Designing a minibinder against an ABC transporter domain

The target, an ABC transporter domain-containing protein from Alphaproteobacteria: MDHFGMTFQKSGLFDSMPVWENVAFRLIQSQNFGLQEARALAIEKLAAVGLDAPTADLYPSELSGGMQKRVGLARAIACEPKLLFLDEPTAGLDPIMTNIINELILEIVDKLGATVVSITSDMSSLKVISNRVAMIHEGRIIWDGPTTNVENSGHEAVDQFVHSRAEGPIEMAVTAV

The starting binder, 75 residues long: MSDVEVEAFFSGRLPPGDQRFVVNLPDGPFAAIREADGELRRRFLLELADFLAEVLPDVPGIDELVDLLREAARR

Predicted structure:
Amino acid sequence: MDHFGMTFQKSGLFDSMPVWENVAFRLIQSQNFGLQEARALAIEKLAAVGLDAPTADLYPSELSGGMQKRVGLARAIACEPKLLFLDEPTAGLDPIMTNIINELILEIVDKLGATVVSITSDMSSLKVISNRVAMIHEGRIIWDGPTTNVENSGHEAVDQFVHSRAEGPIEMAVTAV
Amino acid sequence: MSDVEVEAFFSGRLPPGDQRFVVNLPDGPFAAIREADGELRRRFLLELADFLAEVLPDVPGIDELVDLLREAARR
């Protein structure tokens, strides 16, 4: 039985399946849910991420980016995990949708009583969704601590990255466009 | 900061539903790191796996996530 839920940076939805089948994929595979039960549960999880029941019958190609992120979250929580691993959950979203997704993550995690591990480079999202931060640079943890300390960490590399400085121990790509 | 205060911060002061961890990646998006070849990708995945195992040892599902990351590192 799967004890953790996971999302992908680019939704990771199977285009050949409707939304409900994507959401309930692991339930059908690992928990032997019948298709009617799986669809009903999928609709329940879609509601938990702010999507109405008709969304269940759409295909991923018919969804906006924000809807795809919400479907990915619904899939991640379908088995009611105690651990969520979220890969860049707000990447590519405008600031309004980013706030919506961040608040949704907080609500879901609180309701499930789950531990969440998010990977993100978005500093605004980091401050909203986390209470602990670890920074991995060149394959090493260079700092970890409370989120409240991240902007005043006293660590040269952390301060460089957090304040978007070109100079410091982290070599920044100049041509990243 | 004493060892007791550090442990309370990581494991004891917050209920499970309030353990909201972010891993920040100055080197670039996680998807790009996973697709890279060579030692950086392997070090990154192993360091992430080892770190999560150390800071979240009693969270249900952590062993499966750690195993997934370690298997990915061997690709």

Binder residues 20–25 form a strand that hydrogen-bonds between two target strands, V116–T120 and R132–I136. The binder's helices cover the adjacent nonpolar surface, including target F4, L83, F85 and I119, and reach the target's E138–G139 turn.

Every structure and outcome here is a computer prediction, with nothing measured in a laboratory. Each mutant carries changes to the binder and is compared with the reference, the best design so far, which is initially the starting binder.

1. F10->N with L48->Y is predicted to be very damaging. Binder F10 only grazes target R132, so N10 gives up little. In helix 2, L48 rests on target I136, while the larger Y48 also reaches F85 and I119. The binder shifts and loses contacts elsewhere, suggesting that the ring crowds the interface.

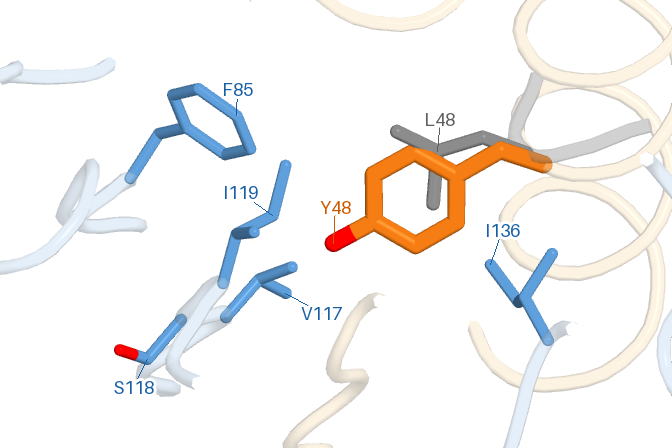
L48->Y near target F85, I119 and I136, with the old side chain gray, the new one orange and target residues blue. Each close-up shows one of several predicted models, with close polar atoms joined by dashes; the text follows the consensus of the predictions, so the two can differ.

2. L40->Q with E47->R is expected to hurt. Binder Q40 loses leucine's contact with target E138. Binder E47 lies along target G139–I141 and hydrogen-bonds to the I141 backbone, whereas R47 leaves I141 and bonds to G139. A positive charge beside target R140 may add to the cost.

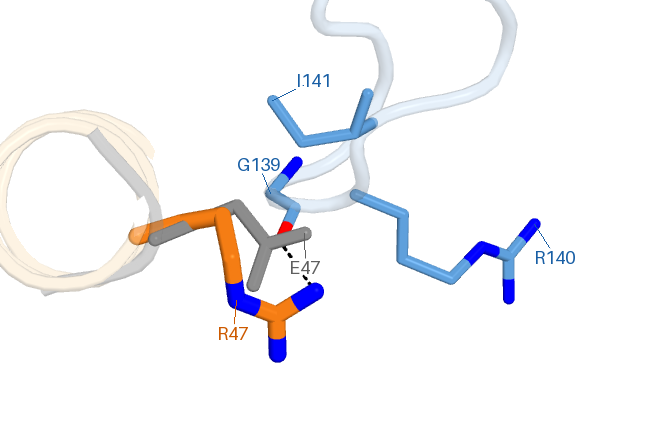
E47->R beside target G139, R140 and I141.

3. F51->Y with E64->H is predicted to be tolerated. Binder Y51 keeps the ring against target A134, I141 and D144 and adds a hydrogen bond to D144. Binder H64 trades a bond to target H3 for one to the D2 backbone, and binder R34 loses its salt bridge to target D87. With no net gain, the reference stands.

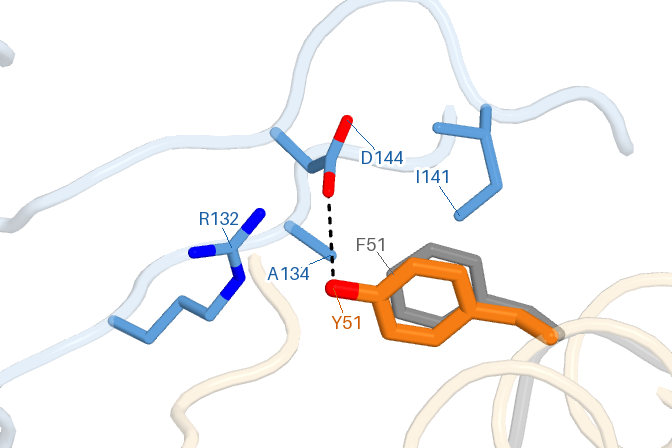
F51->Y among target A134, I141 and D144.

4. With R43->Y and L65->V, the modelled interaction gets much weaker. In the reference, binder R43 bonds to the target E138 backbone, and binder L65 covers target F4, L83 and F85. The mutant cannot be placed reliably on the target, so no new contacts reveal which change matters.

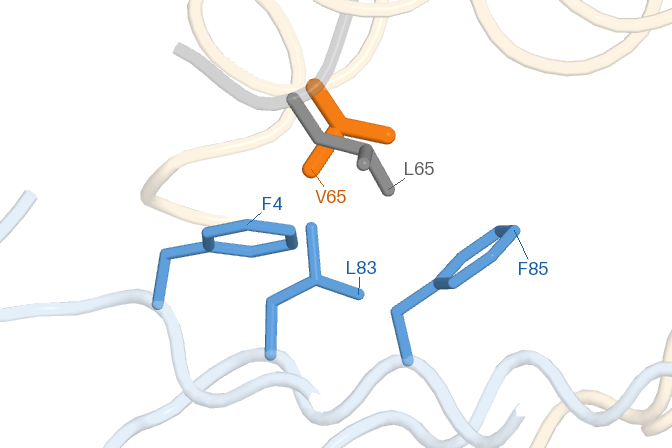
L65->V with target F4, L83 and F85.

5. F21->L with N24->Y is expected to help. Both strand positions keep their backbone pairing, and binder L21 adds target V133 to its neighbours V117 and R132. Binder Y24 gives up asparagine's hydrogen bond to target T120 but lies against S121, M123, L126 and M135, a largely nonpolar patch that plausibly suits a ring. Binder L25 now pairs with target T120. Both changes enter the reference.

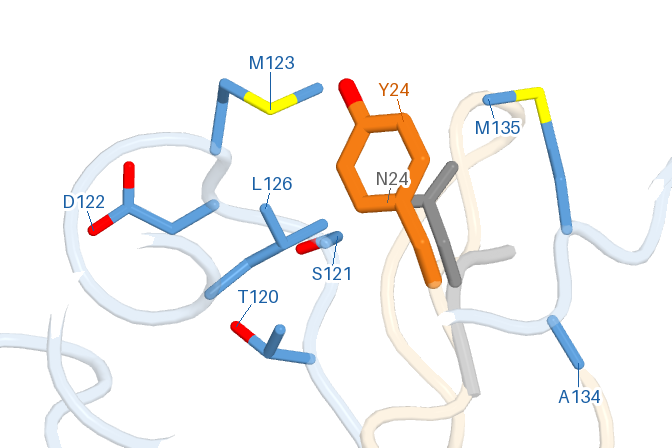
N24->Y among target S121, M123, L126 and M135.

6. G28->Q with R34->A is predicted to be harmless. Binder position 28 makes no lasting contact either way. Binder A34 loses arginine's contact with target F8 and its salt bridge to D87, so that charge pair appears dispensable. Neither change is kept.

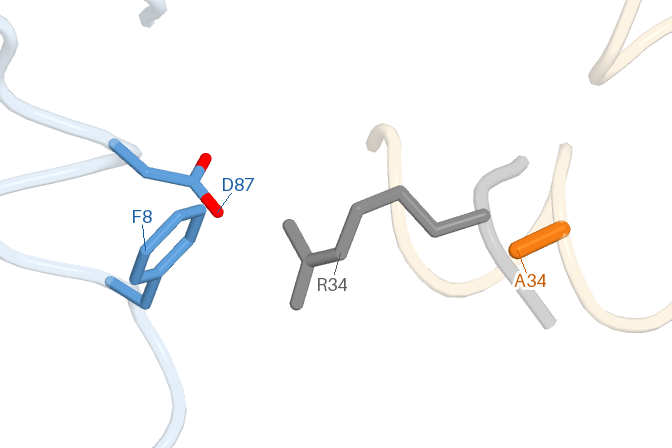
R34->A near target F8 and D87.

7. The mutant with L21->Q and E47->Y is expected to be a far weaker binder. No dependable bound arrangement emerges. Glutamine would put a polar amide where leucine meets target V117 and V133, and tyrosine might lose glutamate's bond to the target I141 backbone, but either explanation is an inference.

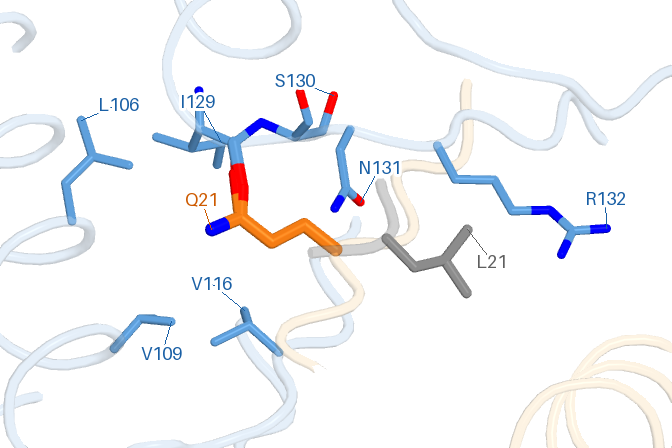
L21->Q with target V116, N131 and R132.

8. G17->D with L21->V leaves the modelled interaction about the same. Binder G17 only brushes target G113–T115, and D17 holds no contact. Binder V21 loses leucine's side-chain contacts but still pairs with the backbone of target V116 and S118, so a smaller nonpolar residue seems sufficient. The reference is unchanged.

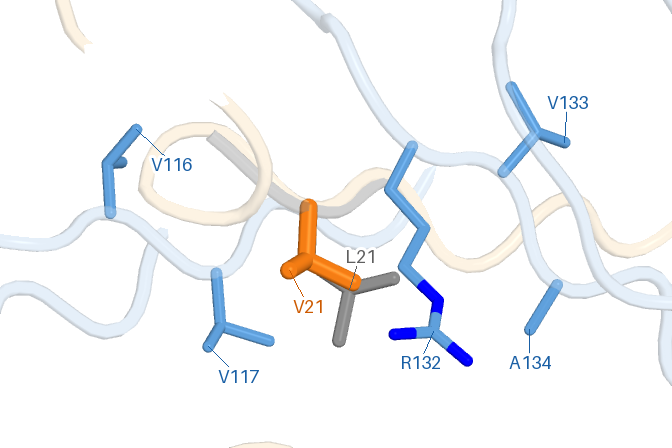
L21->V near target V117, R132 and V133.

9. L21->K with V59->K is predicted to be very harmful. Binder K21 loses the pairing with target V116 and S118, and the binder moves. Binder K59 leaves target L83, although it gains hydrogen bonds to K82 and T115. One likely reading is that a charge at position 21 unseats the strand.

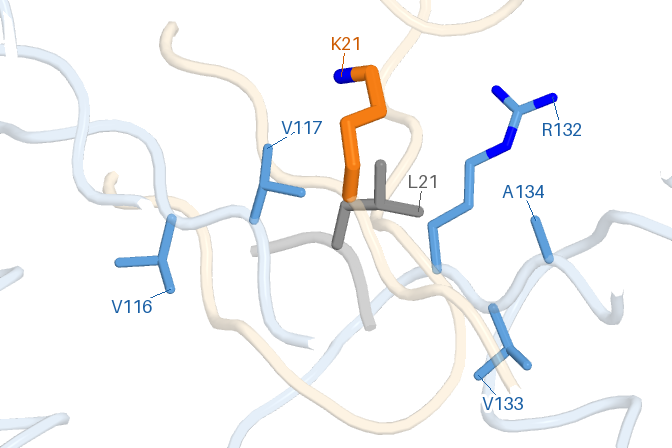
L21->K near target V116, V117 and V133.

10. F30->L with L65->R is predicted to be tolerated. Binder L30 loses the ring's contacts with target F85, D87 and I119. Binder R65 exchanges target L83 for T7 while staying on F4 and F85, perhaps because its long carbon chain can stand in for leucine. The contacts do not explain why the ring is so little missed. Neither change is adopted.

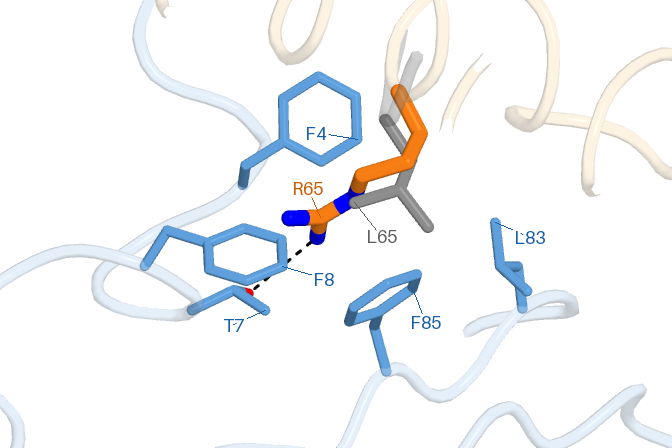
L65->R among target F4, T7, L83 and F85.

11. I62->K with E64->Q is expected neither to help nor to hurt. Binder K62 retains only a trace of isoleucine's contact with target L83, while binder Q64 rests on target F4 as glutamate does. These helix 3 positions appear permissive, and the reference stays.

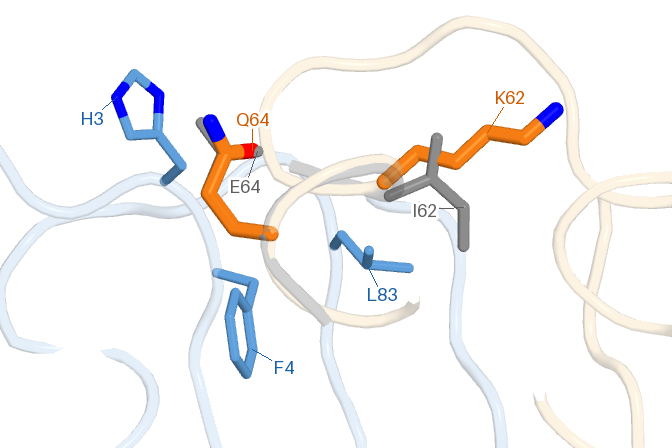
I62->K and E64->Q near target H3, F4 and L83.

12. E47->A with L48->R is expected to hurt badly. The prediction gives no trustworthy complex. Alanine lacks a side chain able to bond to target I141, and arginine would bring bulk and charge against the nonpolar target I136; either could contribute.

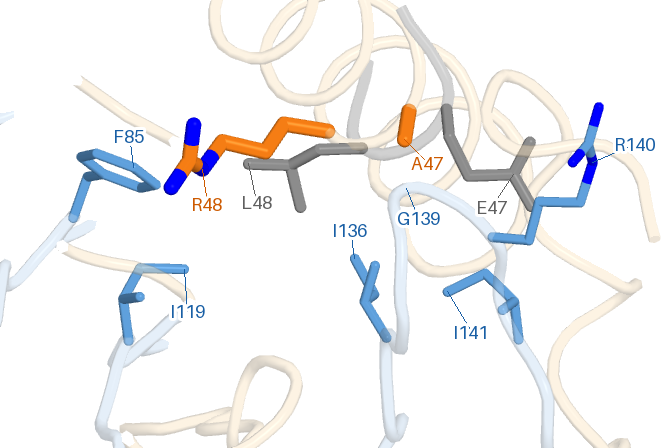
E47->A and L48->R, overlaid on the reference's pose, near target F85, I136 and I141.

13. With V23->A and L48->A, the modelled interaction gets far weaker. Binder A23 keeps its backbone bonds but loses valine's contacts with target I119 and I136. Binder A48 also lets go of target I136, and the binder shifts. Backbone pairing apparently cannot make up for stripping nonpolar bulk from this patch.

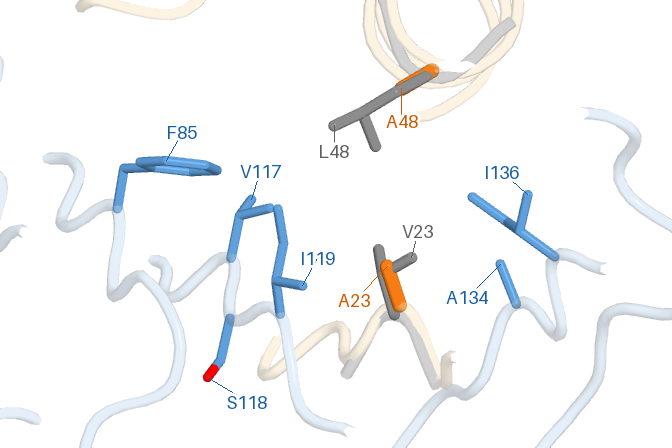
V23->A and L48->A near target F85, I119 and I136.

14. V22->T with P60->E is predicted to be harmless. Binder T22 stays on target L126 and swaps valine's packing against I129 and S130 for hydrogen bonds to S118 and S130, possibly an even trade. Binder E60 touches target K82 as proline does. Neither change is carried forward.

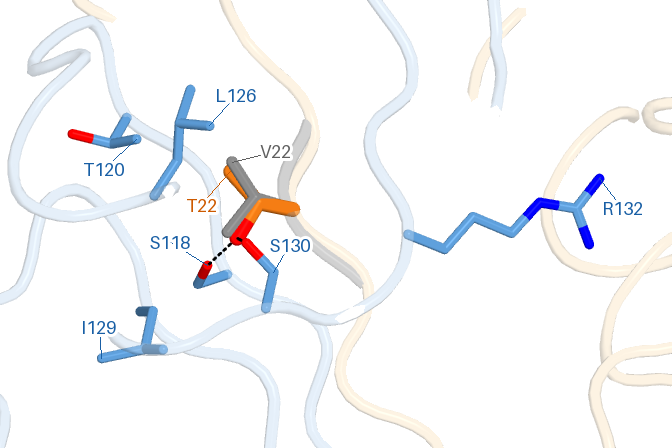
V22->T among target S118, L126, I129 and S130.

15. Q19->N with E47->Q is predicted to be advantageous. Binder N19 keeps its pairing with target V116 and adds hydrogen bonds to A114 and N131. Binder Q47 preserves glutamate's contacts, including the bond to the target I141 backbone, without the charge. The new bonds may explain the gain, though neither change is tested alone. This mutant becomes the reference.

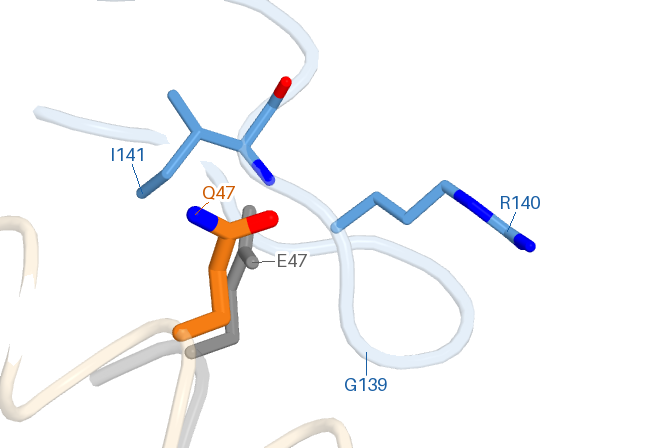
E47->Q beside target G139, R140 and I141.

16. The mutant with V23->I and L69->F is expected to be a stronger binder. Binder I23 meets target I119 and I136 as valine does, with an extra carbon. Binder F69 reaches target F85, whereas L69 makes no lasting contact. Together they probably cover the nonpolar surface more fully, and binder D18 also gains a salt bridge to target R132. Both changes join the reference.

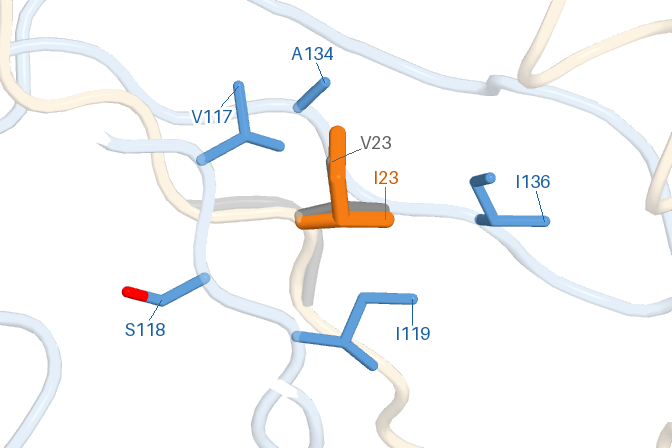
V23->I near target V117, I119 and I136.

17. L40->I with V59->A is predicted to be harmful. Binder I40 loses leucine's contact with target E138, and the short A59 no longer reaches target L83 or T115. Mutants 2 and 9 also disturb these positions, which hints that both matter without isolating either. The reference is retained.

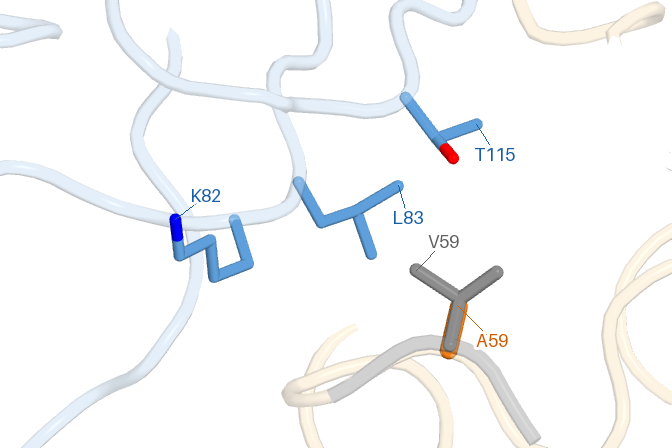
V59->A near target K82, L83 and T115.

The best design is mutant 16, which carries Q19->N, F21->L, V23->I, N24->Y, E47->Q and L69->F. Its interface is confidently modelled, and it is expected to be a much stronger binder than the starting design.

Its sequence: MSDVEVEAFFSGRLPPGDNRLVIYLPDGPFAAIREADGELRRRFLLQLADFLAEVLPDVPGIDELVDLFREAARR

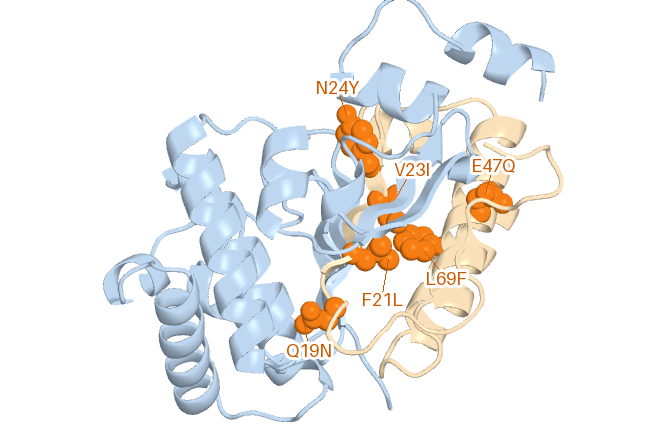
The final complex, with the target pale blue, the binder pale orange and side chains that differ from the start as orange spheres.

The predictions favor a binder strand paired with both target strands and carrying mostly nonpolar side chains: leucine or valine at 21, valine or threonine at 22, isoleucine at 23, and tyrosine at 24 facing target M123, L126 and M135. Around the strand, they favor asparagine at binder position 19, glutamine at 47 bonding to the target I141 backbone, and phenylalanine at 69 against target F85, with binder L40, R43, L48 and V59 left in place. Binder positions 30, 34, 60, 62 and 64 appear more forgiving.

They disfavor glutamine or lysine at binder position 21, alanine at 23, arginine, tyrosine or alanine at either 47 or 48, and lysine or alanine at 59. Because the changes come in pairs, each single-position preference is an inference. The broad predicted pattern is to preserve the strand pairing and fill the nonpolar surface around target F85, I119 and I136 without crowding it.